# Design review: a helical minibinder for a bacterial EIIA protein

The starting design is a 94-residue minibinder that lays its second and third helices against EIIA 2, a protein of the bacterial phosphoenolpyruvate-dependent sugar phosphotransferase system. All structures and binding effects described here are computed predictions, not experimental findings.

Target sequence: MDANVFSKANILFDHDSQTQEEAFHAIAEHVNKLGYADSVDSFFTGLMNREKETTTGFKNGIAIPHSNDASVKRPGLFVIKFDHQIEWNALDKKPVQVAIALSIPQEGSKEHLRLLSKIARKLMDEDFTKIILENDDPDILAQAINEI

Starting binder sequence: GLEEIKELLKELREEIEDFIKYLKEKGVSEEDIEFFRSIMKDLTDILERKIKKVEESGNVTEEALINLMMILLLIRNLFQEFMKYFYKLIKRNQ

The predicted pose of the binder on its target:
Amino acid sequence: MDANVFSKANILFDHDSQTQEEAFHAIAEHVNKLGYADSVDSFFTGLMNREKETTTGFKNGIAIPHSNDASVKRPGLFVIKFDHQIEWNALDKKPVQVAIALSIPQEGSKEHLRLLSKIARKLMDEDFTKIILENDDPDILAQAINEI
Amino acid sequence: GLEEIKELLKELREEIEDFIKYLKEKGVSEEDIEFFRSIMKDLTDILERKIKKVEESGNVTEEALINLMMILLLIRNLFQEFMKYFYKLIKRNQ
Repeated sequence: MDANVFSKANILFDHDSQTQEEAFHAIAEHVNKLGYADSVDSFFTGLMNREKETTTGFKNGIAIPHSNDASVKRPGLFVIKFDHQIEWNALDKKPVQVAIALSIPQEGSKEHLRLLSKIARKLMDEDFTKIILENDDPDILAQAINEI
Repeated sequence: GLEEIKELLKELREEIEDFIKYLKEKGVSEEDIEFFRSIMKDLTDILERKIKKVEESGNVTEEALINLMMILLLIRNLFQEFMKYFYKLIKRNQ
């Protein structure tokens, strides 16, 4: 995977978030801190608006929150490991422990679809999802993400 | 059961083909149609192989059926993202 899209710096270990809204704020702060989006509030609102369409919670504790709001400067993939199980109205009705978050520039809509497609393909791979769920080592997590 | 999931996959494939026909009628480039078609084919083929593996195991558990259904729904969500992209593209060209 392109190092500008993902690096180990894009992995966040979130110890405090207990709700989806708190998780979206933590994600937005991290995305902004790394320079992928210009505005925390704008990116946060984008995550909330996308979630209103359909849940981004998949299954087995994994969600794919994403936003293409106007503040997004470049495409990014982020991995957030939560200490708390977070209610997400996921497809399997289980709480979320890991988010694979995306920042998507409005001009990169086909690139957005390509990245979502690659993630969807990997989420069908039980070996991949097991690695993401069961590991807290950032080197192991980064290696798995780079294989997307 | 498993036969219901097979029927849902068949319906999804029919919807994808209908949408491709619609895109052609609206003058969407063959490059953009092939981008969509190849991705949907790849993902639905993976689901079909997983359905076959469950069927051939002779052990169709509730957990296996739920997993197949979740994969089907994941593909449907991605299909919705593609449809949103193409509807915007067509609207701009009007």

Binder helix 2 runs along the target's helical stretch from Lys110 to Met124, with salt bridges from Asp32 to target Lys110 and from Asp42 to target Arg121. Helix 3 covers the same stretch and extends to the target's loops around Phe58 and Leu91. Its Glu81 and Lys84 pair with target Arg50 and Glu53, respectively.

Each step changes the binder and is compared with the current lead, the best design up to that point.

## Step 1: p.Met70Leu

The calculation favors p.Met70Leu, which enters the current lead. Met70, on helix 3, lies against the target's loop residues Phe58, Lys59, Leu91 and Asp92. Leucine gives up Phe58 and keeps the rest. The contacts alone do not explain the gain, but a less flexible hydrophobic side chain may cost less to fix in place.

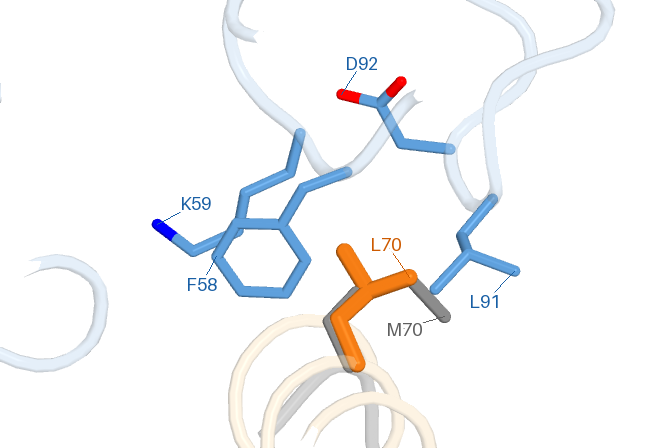
The p.Met70Leu change beside target Phe58, Lys59, Leu91 and Asp92, with the old side chain gray, the new one orange and target residues blue. Here and below, any dashes link polar atoms that lie close in one sampled model; the discussion ignores those that don't recur across predictions.

## Step 2: p.Leu73Met

With p.Leu73Met, predicted binding is essentially unchanged, so Leu73 stays. Both side chains rest on target Leu91 from helix 3, and binder Tyr85 picks up target Gly108 to no evident benefit. The position seems undemanding about shape.

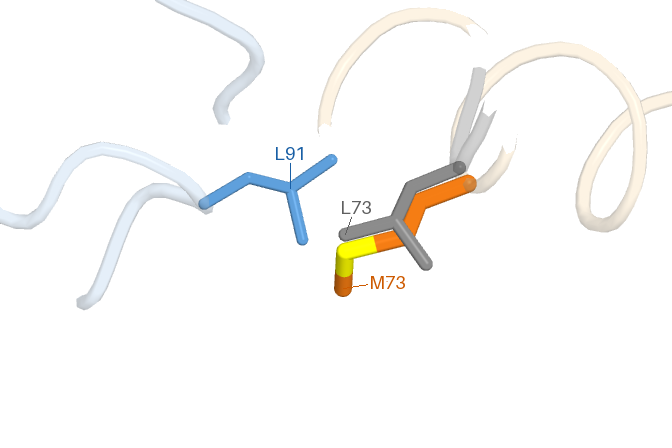
The p.Leu73Met change next to target Leu91.

## Step 3: p.Asn67His, p.Leu70Phe and p.Leu78Ala

Together, p.Asn67His, p.Leu70Phe and p.Leu78Ala are strongly disfavored by the calculation and are dropped. All lie on helix 3. His67 trades a hydrogen bond to target Lys59 for packing against Lys59 and Glu126, Phe70 adds target Phe58, and Ala78 is too short to hold target Leu116 and Ser117.

Binder Glu81 gains target Leu116, but on helix 2, Ile39 loses target Ser117 and Lys50 lets go of target Met124. Added bulk in one place and a gap in another may unsettle the fit, though this step cannot apportion the blame.

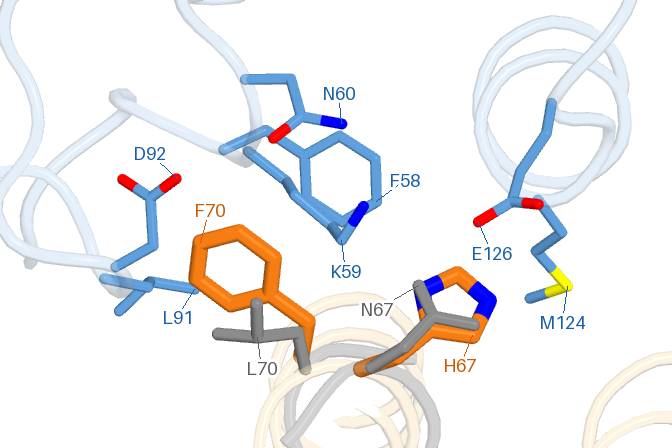
The p.Leu70Phe and p.Asn67His changes among target residues including Phe58, Lys59, Leu91 and Glu126.

## Step 4: p.Leu74Val

The change p.Leu74Val is expected to hurt binding and is not kept. Leu74 reaches from helix 3 into a hydrophobic patch formed by target Phe58, Ala120 and Met124. Valine no longer touches Met124, and binder Lys50 also stops packing there. A shorter side chain that branches next to the backbone probably fills the patch less well.

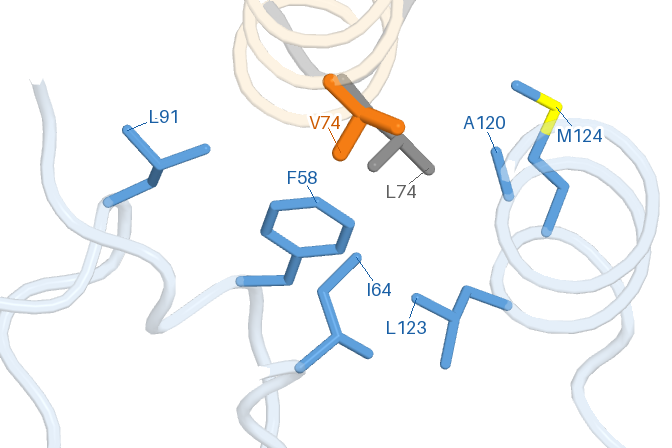
The p.Leu74Val change facing target Phe58, Ala120, Leu123 and Met124.

## Step 5: p.Lys88Arg

The calculation is indifferent to p.Lys88Arg, and the current lead stands. Lys88, late in helix 3, has no lasting contact with the target, and arginine only grazes target Asn68. Exchanging positive side chains at the rim appears to matter little.

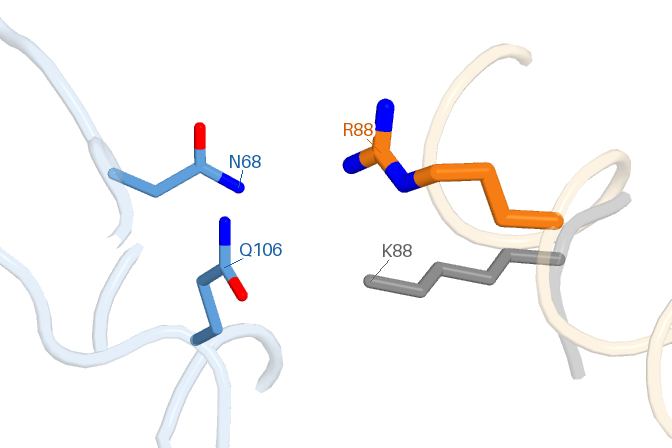
The p.Lys88Arg change near target Asn68 and Gln106.

## Step 6: p.Asn77Asp

Introducing p.Asn77Asp is computed to be unfavorable, so Asn77 remains. On helix 3, asparagine brushes target Thr55 and Leu91, whereas aspartate forms a salt bridge with target Arg50. The new pair may not repay the cost of stripping water from a charge, particularly with the binder's negative Glu81 only a turn away.

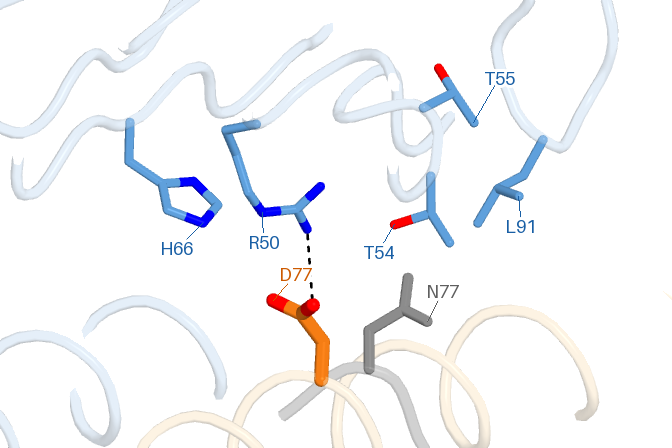
The p.Asn77Asp change with target Arg50, Thr55, His66 and Leu91.

## Step 7: p.Ile46Val, p.Ile71Tyr and p.Tyr85Phe

The combination of p.Ile46Val, p.Ile71Tyr and p.Tyr85Phe is expected to help, and all three carry forward. Val46, on helix 2, preserves the packing on target Arg121 and Met124. On helix 3, Ile71 touches only target Met124, while tyrosine also spans Phe58 and Lys59. Phe85 sheds a hydroxyl and adds target Ser109 to its contacts with Lys110 and Leu113.

There are apparent costs: binder Asn67 loses its hydrogen bond to target Lys59, Leu43 leaves target Met124, and Arg49 comes near the like-charged target Arg121. Broader aromatic packing plausibly outweighs these, but no single change can be credited.

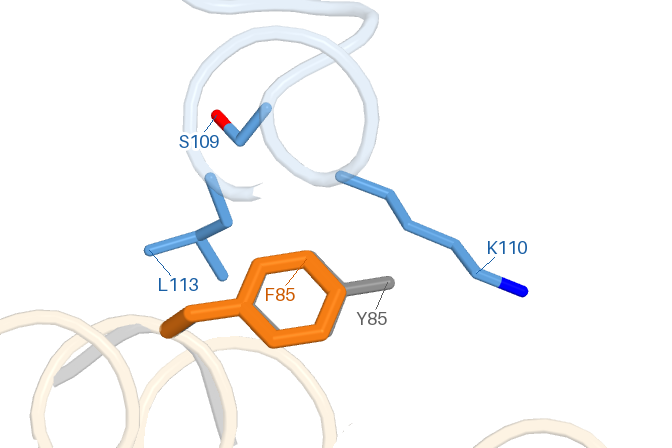
The p.Tyr85Phe change against target Ser109, Lys110 and Leu113.

## Step 8: p.Leu74Ile

A large predicted loss follows p.Leu74Ile, and leucine is retained. In the current lead, Leu74 contacts target Phe58, Ala120 and Leu123. Isoleucine misses Leu123, while binder Asn67 gains packing on target Lys59. The two isomers are equal in size, so shape is the likely issue. Like valine, isoleucine branches at the beta carbon, which may limit its reach and suits a helix less well.

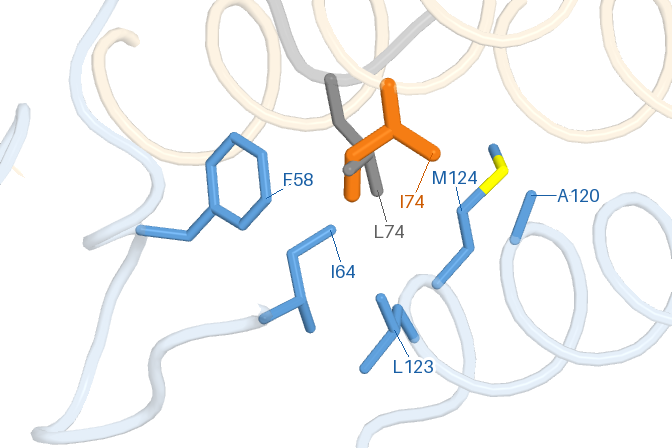
The p.Leu74Ile change facing target Phe58, Ala120, Leu123 and Met124.

## Step 9: p.Ile75Phe

Making p.Ile75Phe is expected neither to help nor to hurt, and it is not adopted. Either side chain packs from helix 3 onto target Met124. The ring seems to be accommodated but finds no new partner.

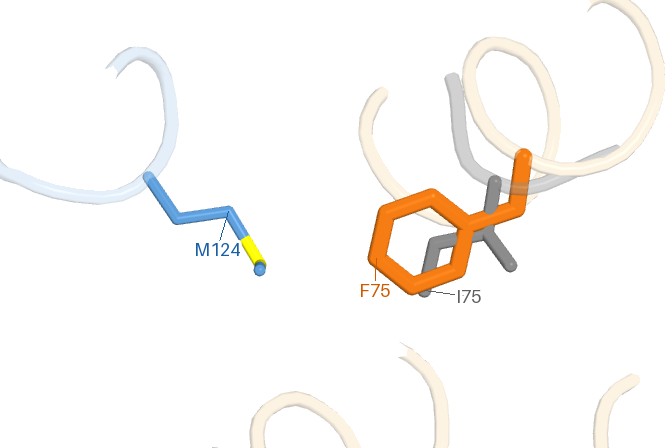
The p.Ile75Phe change beside target Met124.

## Step 10: p.Lys50Phe, p.Leu70Arg and p.Phe85Tyr

The set p.Lys50Phe, p.Leu70Arg and p.Phe85Tyr is computed to be highly unfavorable, leaving the current lead in place. Phe50, on helix 2, still packs on target Met124 but cannot donate lysine's hydrogen bond to that residue's backbone. Arg70 abandons target Leu91 and Asp92, gains Phe58, and puts a positive charge beside Lys59. Tyr85 keeps its neighbors and adds target Gly108. The lost hydrogen bond and displaced loop packing are plausible causes, though neither is isolated.

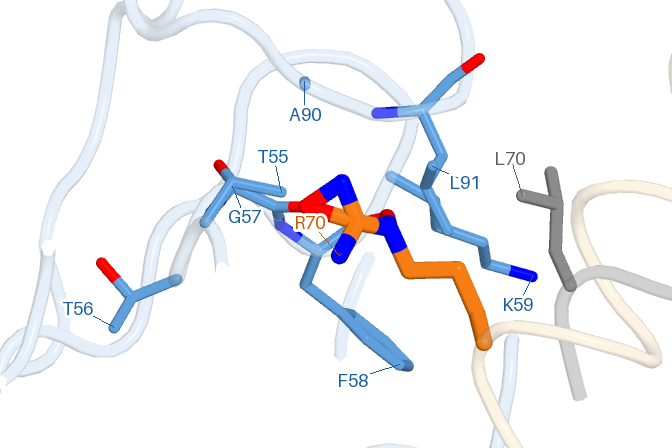
The p.Leu70Arg change among target loop residues including Phe58, Lys59 and Leu91.

## Step 11: p.Asp42Glu, p.Leu73Gln and p.Ile75Leu

Jointly, p.Asp42Glu, p.Leu73Gln and p.Ile75Leu are favored by the calculation and join the current lead. On helix 2, Asp42's salt bridge to target Arg121 gives way to a glancing contact from glutamate. Gln73 settles on target Leu91, which Leu73 only skims in the preceding lead, and Leu75 keeps target Met124.

Binder Leu43 regains target Met124, and Arg49 is no longer close to target Arg121. Better packing and less repulsion may contribute, as may the helix-forming tendency of glutamate and leucine. The individual shares are unknown.

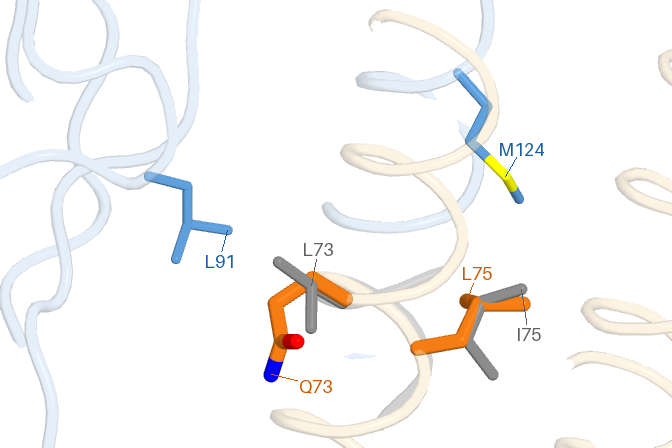
The p.Ile75Leu and p.Leu73Gln changes with target Met124 and Leu91.

## Step 12: p.Phe35Asn, p.Leu70Ile and p.Phe82His

The calculation disfavors p.Phe35Asn, p.Leu70Ile and p.Phe82His as a group, and none is kept. Phe35, on helix 2, covers target Lys110, Leu113 and Arg114, whereas asparagine holds none of them. Ile70 adds target Phe58 to its loop contacts, His82 stays on target Leu113 with a more polar ring, and binder Leu43 loses target Met124. Weaker hydrophobic cover around Leu113 is a reasonable explanation, although branching at position 70 could also matter.

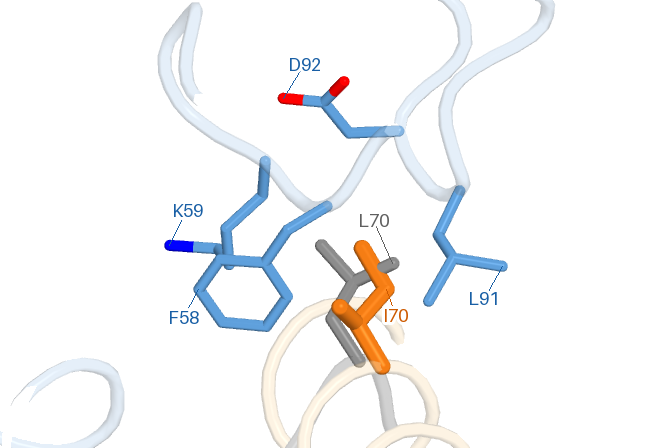
The p.Leu70Ile change beside target Phe58, Lys59, Leu91 and Asp92.

## Step 13: p.Leu43Tyr, p.Lys50Asp and p.Leu78Thr

Combining p.Leu43Tyr, p.Lys50Asp and p.Leu78Thr is expected to hurt substantially, and the set is discarded. Tyr43, on helix 2, keeps target Arg121 but swaps Met124 for Ala120. Asp50 loses the backbone hydrogen bond to target Met124 and hardly reaches it. Thr78 retains target Ser117 but not Leu116.

Binder Glu42 gains a salt bridge to target Arg121, while Ile39 loses target Ser117 and Glu81 loses a hydrogen bond to target His66. The damage probably reflects several weakened contacts along the target helix.

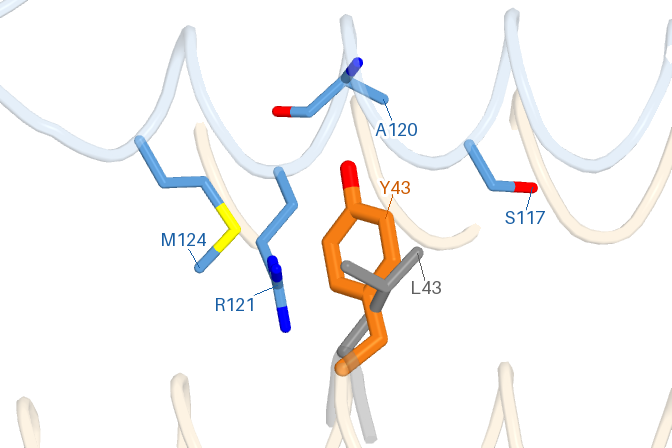
The p.Leu43Tyr change with target Ser117, Ala120, Arg121 and Met124.

## Step 14: p.Leu70Phe

On its own, p.Leu70Phe is computed to be strongly unfavorable, so Leu70 stays. Phenylalanine touches the same target residues as leucine, Lys59, Leu91 and Asp92, so the contacts offer no explanation. A rigid ring may simply fit poorly between these loops. This change may also account for some of the loss in step 3.

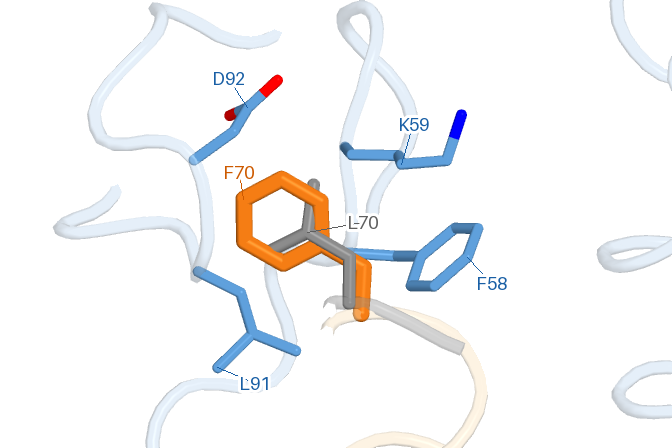
The p.Leu70Phe change beside target Phe58, Lys59, Leu91 and Asp92.

## Step 15: p.Phe35Asp, p.Glu81Tyr and p.Phe82Val

The changes p.Phe35Asp, p.Glu81Tyr and p.Phe82Val are together expected to hurt and are not carried forward. Asp35 replaces aromatic packing with salt bridges to target Lys110 and Arg114. Tyr81 packs on target His66 and Leu116 but forfeits the salt bridge to Arg50 and the hydrogen bond to His66. Val82 keeps target Leu113 with a smaller side chain.

Binder Glu31 and Glu42 gain salt bridges to target Lys110 and Arg121, respectively, and Ile39 reaches target Arg114. Meanwhile, binder Leu43, Val46 and Leu78 lose target Met124, Arg121 and Ser117, in that order. Surface charge pairs apparently fail to offset the lost packing and Glu81's polar contacts.

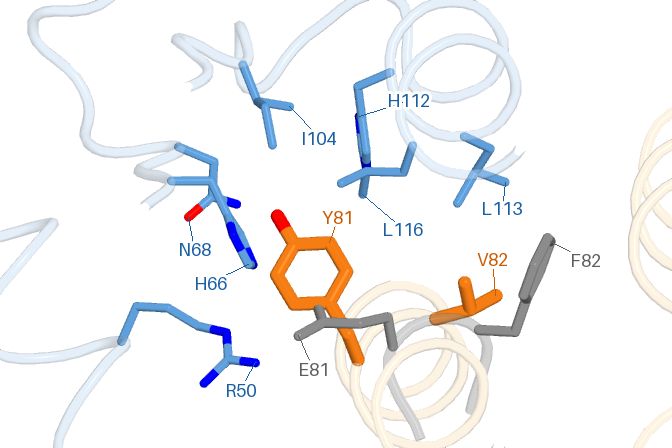
The p.Glu81Tyr and p.Phe82Val changes near target Arg50, His66, Leu113 and Leu116.

## The resulting design

The best design overall comes from step 11. It carries p.Asp42Glu, p.Ile46Val, p.Met70Leu, p.Ile71Tyr, p.Leu73Gln, p.Ile75Leu and p.Tyr85Phe. The calculation favors it over the start by a wide margin and models its interface with confidence.

Final binder sequence: GLEEIKELLKELREEIEDFIKYLKEKGVSEEDIEFFRSIMKELTDVLERKIKKVEESGNVTEEALINLMLYLQLLRNLFQEFMKFFYKLIKRNQ

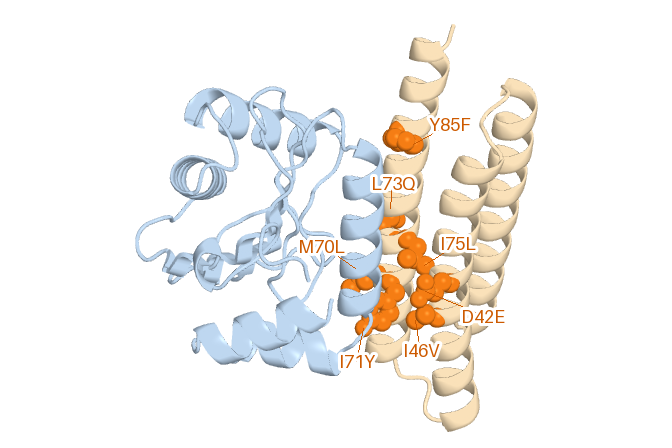
The whole final complex, with the target pale blue, the binder pale orange and side chains that differ from the start as orange spheres.

## What this target wants

The predictions most clearly favor leucine at two binder positions: 70, against the target's Lys59 and Leu91 loops, and 74, against target Phe58, Ala120 and Leu123. Phenylalanine at 70 and beta-branched residues at 74 are disfavored even as single changes.

Evidence from combined changes is less specific. It supports hydrophobic cover of target Met124 by Leu43, Val46, Tyr71 and Leu75, and of target Leu116 and Ser117 by Leu78. It also supports phenylalanines at binder positions 35, 82 and 85 around target Leu113. Designs that give up binder Lys50's hydrogen bond to the target Met124 backbone, or Glu81's links to target Arg50 and His66, fare worse in the calculation. Binder positions 73, 75 and 88 tolerate the alternatives tried.

The predictions argue against aspartate at binder position 77, and against trading packing for extra salt bridges. On this target they favor well-shaped hydrophobic side chains that keep the existing polar anchors in place.